The target is a response regulatory domain-containing protein from Alphaproteobacteria.

Target sequence: MTVLIYSQSRPLQQALQSSLNAMGCKAVVTISTASEAETILAVQNVEVALVTDAGMITALRNISPDLPIVSLSSNASDVSARHLRKPFRVQELEQCLMASACENSGQQPSAMTL

Starting minibinder sequence: SEEEEEEVYPLEYAIFFQENGVTSTPYLVKEKGKYYVIYTYDNKTERVEIPEPDDPNDLYLLEGPDGAVFLFRIRQ

All structures and binding outcomes described here were computed, not measured.

## Step 1: Positions 49, 52, 60 and 71

The variant with Glu49Phe, Glu52Gln, Tyr60Asp and Leu71Tyr was predicted to bind far worse than its parent, the starting design. The binder's Tyr60 had rested against target Arg89, and its Leu71 against Ala15 and Ser18 on a target helix, while both glutamates were peripheral. The variant could not be placed reliably on the target, so no single edit could be blamed.

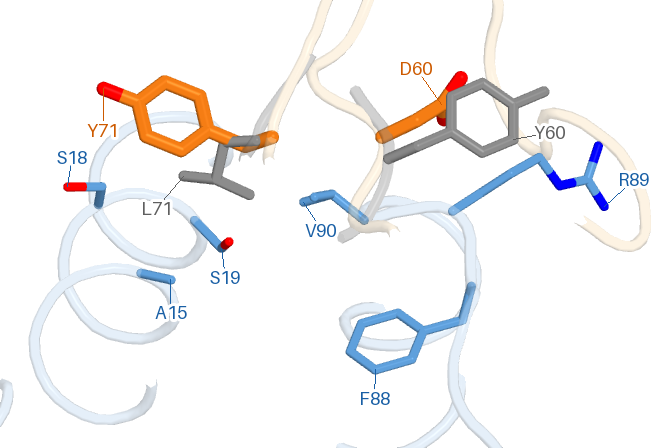
Leu71Tyr and Tyr60Asp, overlaid on the parent's pose near target Ala15, Ser18 and Arg89, with old side chains gray, new ones orange and target residues blue. Throughout, dashed lines are the polar contacts of just the one model drawn; the text counts only contacts that most of the models share.

## Step 2: Positions 18 and 71

Gln18Phe and Leu71Phe seemed highly unfavorable to modelled binding. Binder position 18 only grazed target Pro11, before and after. Phe71 kept target Ala15 but traded Ser18 for Ser19 and Val90, and the binder's Leu61 lost its packing against target Leu16 and Lys86. The larger ring may have crowded its neighbor on the adjacent strand.

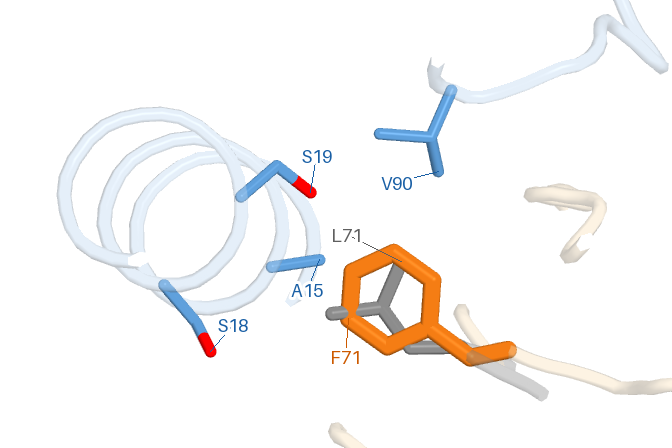
Leu71Phe beside target Ala15, Ser18, Ser19 and Val90.

## Step 3: Positions 58 and 60

In the calculations, Asp58His with Tyr60Asn severely compromised binding. The binder's Asp58 had only skimmed target Arg89 and Gln91, whereas Tyr60 offered Arg89 a broad aromatic side chain. Losing that ring was a plausible cause, though no trustworthy complex emerged to confirm it.

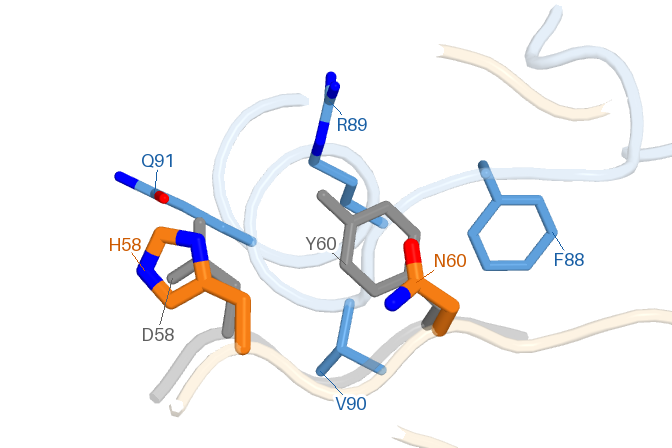
Asp58His and Tyr60Asn near target Phe88, Arg89, Val90 and Gln91.

## Step 4: Positions 18 and 67

The Gln18Ser and Gly67Ala variant was computed to be a worse binder than the parent. Both positions, one in a loop and one on a strand, stayed in marginal contact with target Pro11, and the binder's Glu19 gained packing against that proline. These contacts did not explain the decline.

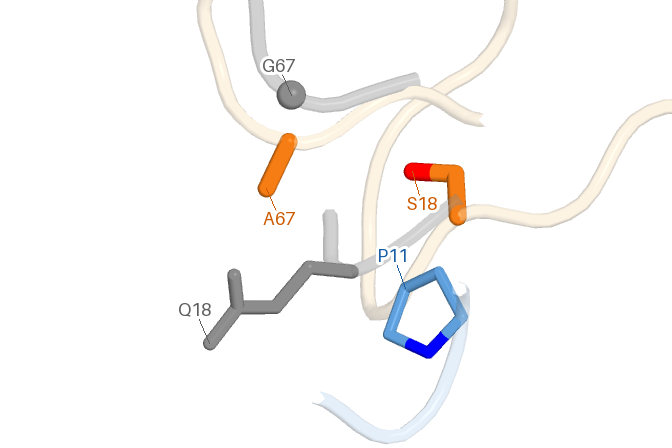
Gln18Ser and Gly67Ala near target Pro11.

## Step 5: Positions 61 and 62

Placed in the parent, Leu61Phe and Leu62Tyr were very unfavorable to predicted binding. The binder's Leu61 had nestled among target Ala15, Leu16, Lys86 and Phe88, with a backbone hydrogen bond to Phe88, while its Leu62 lay against target Pro87. Aromatic rings may have been a poor fit for this closely held strand, but the variant's pose was uncertain.

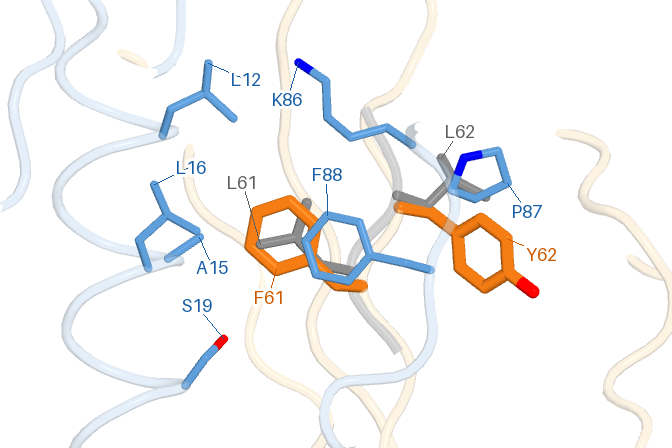
Leu61Phe and Leu62Tyr among target Ala15, Leu16, Lys86, Pro87 and Phe88.

## Step 6: Positions 17 and 61

Phe17Ile with Leu61Lys appeared to weaken modelled binding sharply. The binder's Phe17 had merely brushed target Pro11, making position 61 the likelier cause. Lysine would bring a charge into the largely nonpolar site by target Leu16 and Phe88, which is usually costly. There was no dependable pose to check this against.

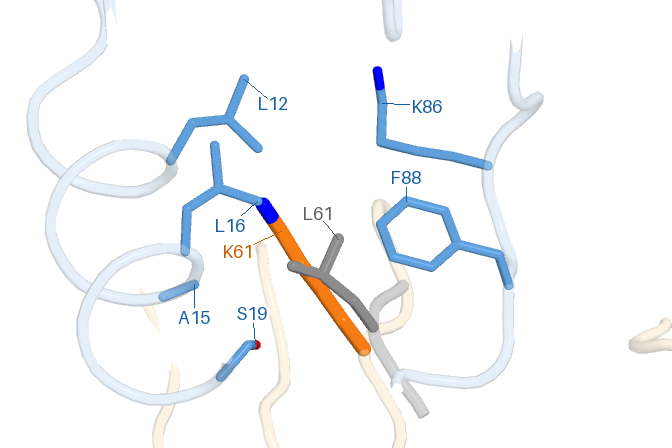
Leu61Lys, overlaid on the parent's pose, near target Ala15, Leu16, Lys86 and Phe88.

## Step 7: Positions 16 and 62

The Phe16Ser and Leu62Arg variant was expected to bind far worse than the parent. The binder's Phe16, on a strand, had covered Pro11, Gln14 and Ala15 of the target helix, a patch too wide for serine. Arginine, meanwhile, put a charge where leucine had met target Pro87. Either could have mattered, and the binding mode was left unresolved.

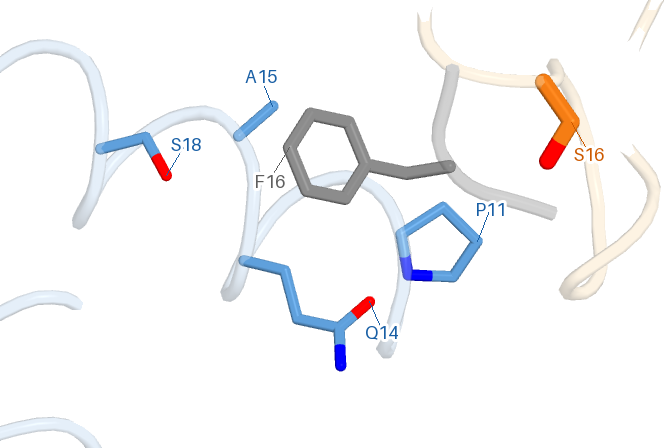
Phe16Ser facing target Pro11, Gln14, Ala15 and Ser18.

## Step 8: Positions 3 and 54

Glu3Leu and Asp54Asn seemed favorable to predicted binding, and this variant became the parent. Binder position 3 had no lasting contact with the target in either form. Asp54, in a binder loop, had formed a salt bridge with target Arg89, which asparagine hardly reached. The contacts did not account for the gain, but they suggested that this salt bridge was dispensable.

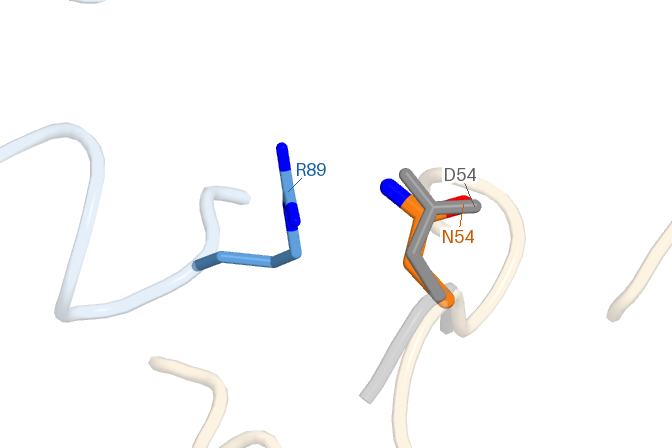
Asp54Asn beside target Arg89.

## Step 9: Positions 25, 42, 54 and 59

Together, Thr25Pro, Asp42Lys, Asn54Thr and Leu59Val boosted computed binding, and all four were carried into the new parent. Thr54 made a hydrogen bond to target Arg89, and Val59 preserved both the packing and the backbone hydrogen bond with target Val90. Binder loop positions 25 and 42 had no persistent target partners.

Elsewhere, the binder's Asp58 lost a hydrogen bond to target Gln91, and its Leu61 lost packing against target Ala15. The new bond to Arg89 may have helped outweigh these losses, but no edit was tested alone.

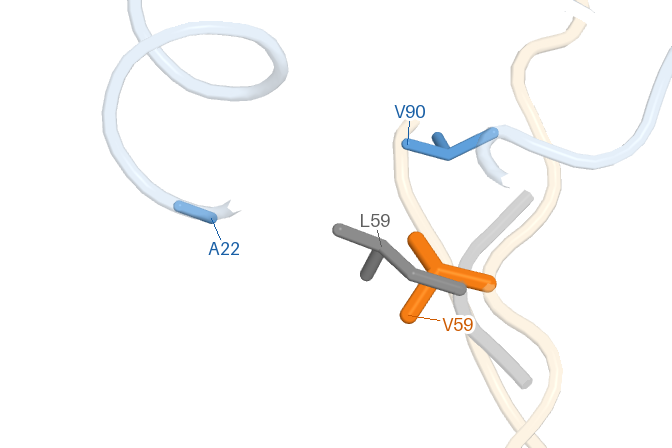
Leu59Val near target Ala22 and Val90.

## Step 10: Positions 19 and 43

The Glu19Ala and Asn43Gly variant was predicted to be a much poorer binder than the parent. Neither loop position engaged the target consistently. Yet the binder's Phe16 came off target Pro11, Gln14 and Ala15, and its Phe17 moved onto Pro11 and Gln14. The edits may have acted indirectly, changing how this segment faced the helix.

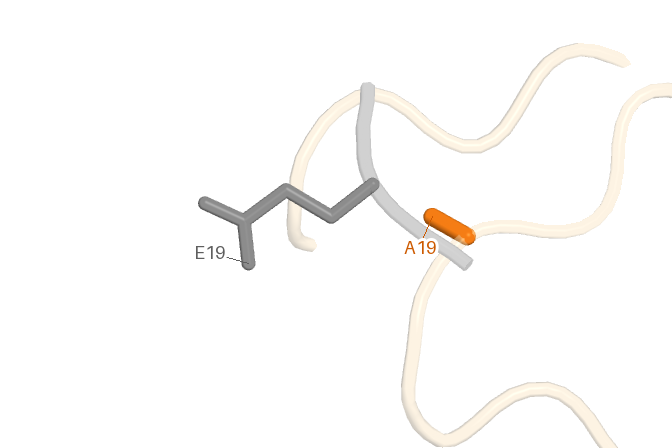
Glu19Ala, with the parent overlaid on the new pose and no target residue close enough to draw.

## Step 11: Positions 1 and 64

Added to the parent, Ser1Asn and Gly64Arg looked unfavorable to modelled binding. Neither the chain's first residue nor strand position 64 held a stable target contact, before or after. The binder's Gln18 lost packing against target Pro11 while its Leu61 gained target Leu12, leaving the cause unclear.

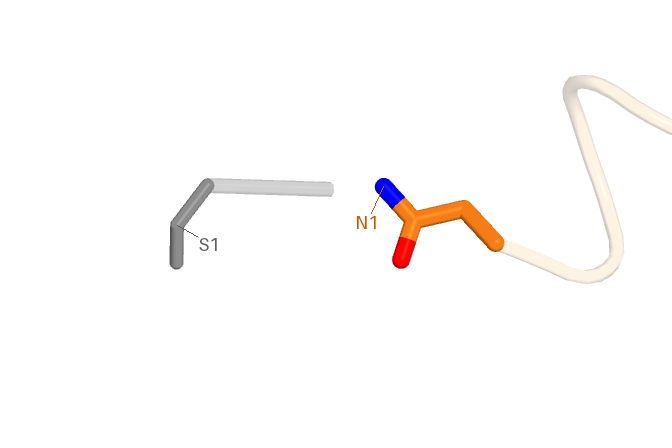
Ser1Asn, with the parent superimposed on the new pose and no target residue near enough to show.

## Step 12: Positions 15 and 23

By the predictions, Ile15Gln with Thr23Glu greatly compromised binding. Neither original residue had a regular target partner, and the new Gln15 only grazed target Ser18. Again the binder's Phe17 replaced Phe16, this time across target Pro11, Gln14 and Ala15. Isoleucine favors strands, so Ile15 may have helped hold its neighbor in position.

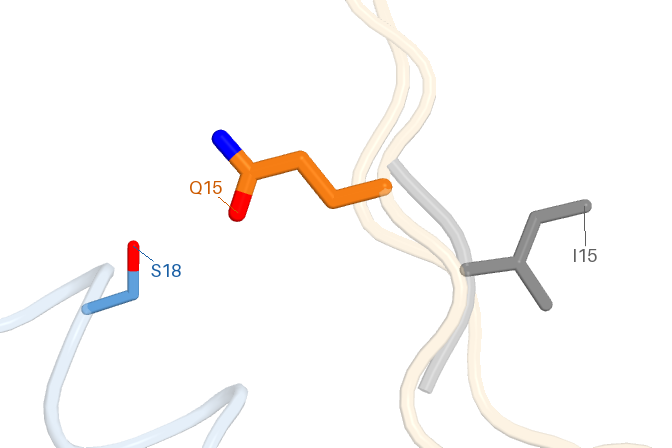
Ile15Gln near target Ser18.

## Step 13: Positions 51 and 61

The Pro51Tyr and Leu61Ile variant was computed to bind far less well than the parent. Binder loop position 51 switched from target Pro87 to Phe88. Ile61 kept the backbone hydrogen bond and packing with target Phe88, but exchanged Leu16 and Lys86 for Val90. Isoleucine branches closer to the backbone than leucine, so shape may have mattered here, although the tyrosine could share the blame.

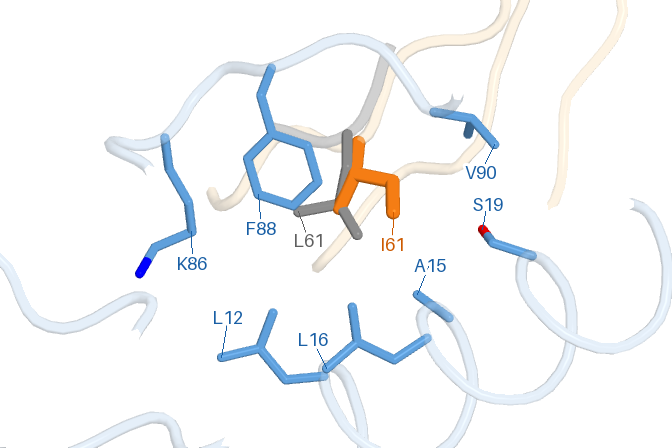
Leu61Ile among target Leu16, Lys86, Phe88 and Val90.

## Step 14: Positions 17 and 69

Phe17Ala and Val69Ala seemed detrimental to predicted binding. Binder position 17 remained at the fringe of target Pro11. On its strand, Ala69 still met target Pro11 and Leu12 but no longer reached Ala15, which the binder's Leu61 picked up. Thinner nonpolar cover over the helix was a reasonable explanation.

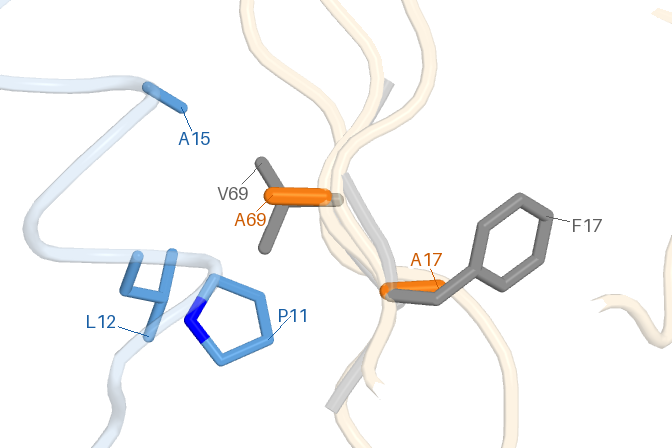
Val69Ala and Phe17Ala near target Pro11, Leu12 and Ala15.

## Step 15: Positions 49, 50, 61 and 62

The combination of Glu49Val, Ile50Leu, Leu61Val and Leu62Trp cut modelled binding steeply. The binder's Ile50 and Leu62 had both pressed against target Pro87, with Glu49 at the margin. Valine at 61 may have been too short for target Leu16, and tryptophan too bulky beside Pro87, but no reliable pose was found.

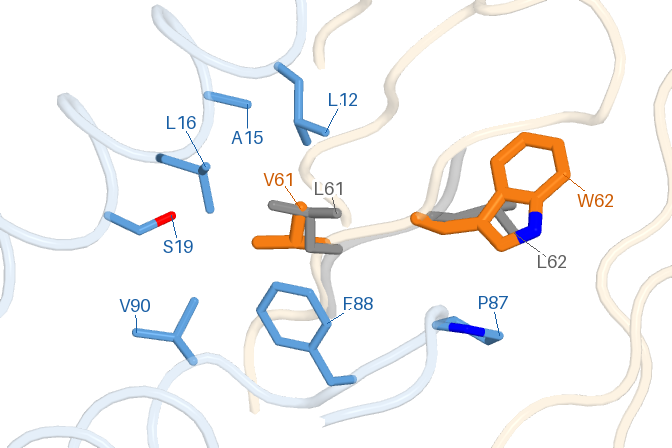
Leu61Val and Leu62Trp near target Leu16, Pro87 and Phe88.

## Step 16: Positions 62 and 71

The Leu62Gln and Leu71Ile variant was expected to be a far weaker binder than the parent. The two leucines had supplied nonpolar contact to target Pro87 and Ala15, respectively. One edit added polarity and the other moved a branch point; with the variant's placement in doubt, neither could be singled out.

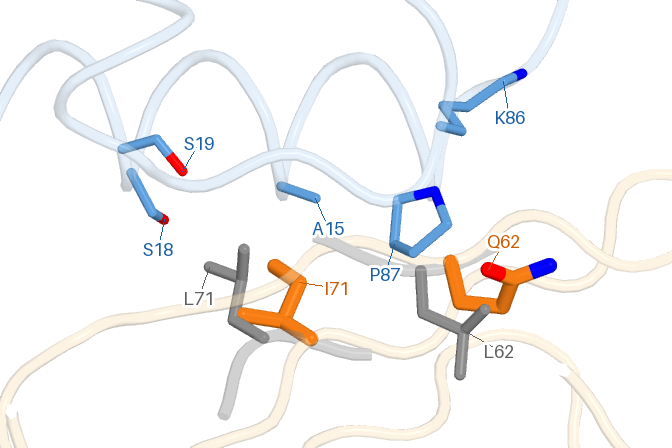
Leu71Ile and Leu62Gln near target Ala15, Ser18, Lys86 and Pro87.

## Step 17: Positions 16 and 59

In the parent, Phe16Ala and Val59Ile were strongly unfavorable to computed binding. Ile59 retained valine's packing and backbone hydrogen bond with target Val90. Ala16, however, lost target Pro11, Gln14 and Ala15 to the binder's Phe17, and its Gln18 also came off Pro11. That pointed to the missing ring as the likelier cause.

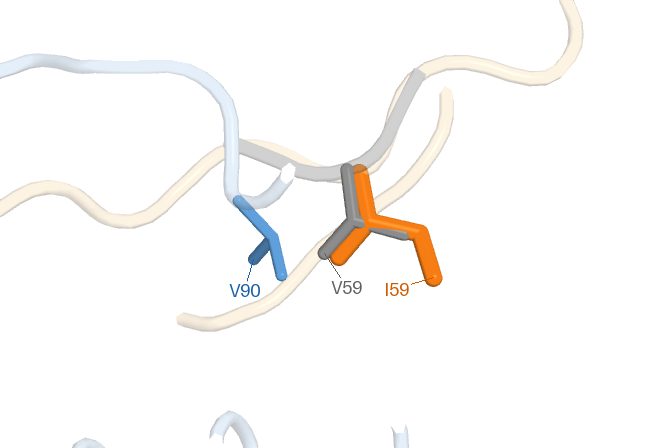
Val59Ile beside target Val90.

## Step 18: Positions 16 and 60

Phe16Val with Tyr60Val appeared to damage predicted binding badly. Val16 left the target helix, and the binder's Phe17 again filled in. Val60 only skimmed target Pro87, Phe88 and Arg89, and the binder's Asp58 lost its packing against Arg89. Valine probably lacked the reach of the aromatic residues, though the two effects were not separated.

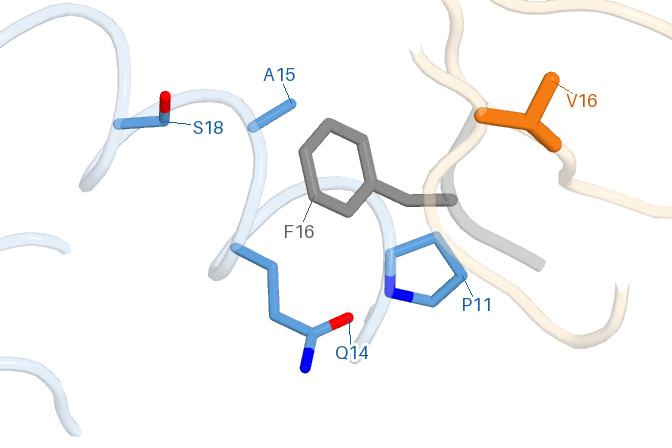
Phe16Val facing target Pro11, Gln14, Ala15 and Ser18.

## The resulting design

The best design came from step 9 and was predicted to bind far better than the start. It carried Glu3Leu, Thr25Pro, Asp42Lys, Asp54Thr (by way of asparagine) and Leu59Val, and its interface was modelled with confidence.

Final sequence: SELEEEEVYPLEYAIFFQENGVTSPPYLVKEKGKYYVIYTYKNKTERVEIPEPTDPNDVYLLEGPDGAVFLFRIRQ

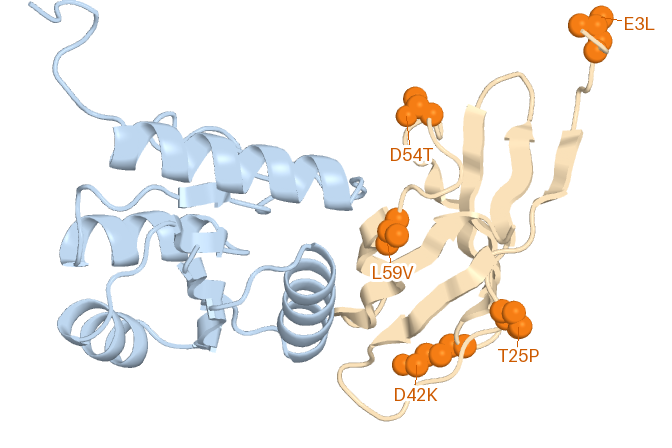
The whole final complex, with the target pale blue, the binder pale orange and side chains that differ from the start as orange spheres.

## What this target wants

The predictions favored a binder that covered two target surfaces. On the helix bearing Pro11 through Leu16, they favored an aromatic ring at binder position 16, supported by the aliphatic Val69 and Leu71. Every variant in which the binder's Phe17 took over from Phe16 fared far worse.

Along target Lys86 to Val90, they favored backbone hydrogen bonds from binder positions 59 and 61. Leucine suited 61, where it also reached the helix; variants with aromatic, charged or beta-branched replacements all fell far behind. The binder's nonpolar Ile50, Pro51 and Leu62 gathered around target Pro87, its Val59 met Val90, and its Glu63 formed a salt bridge with Lys86. Target Arg89 was held by the binder's aromatic Tyr60, acidic Asp58 and hydrogen-bonding Thr54, with no charge needed at 54.

Because edits always came in groups, these preferences remain inferences. Overall, the predictions favored keeping the strand contacts intact, and argued against shrinking binder positions 16, 60 or 69 or reshaping the leucines at 61, 62 and 71. The gains came from loop edits, but even edits away from the interface called for checking that Phe16 stayed on the target helix.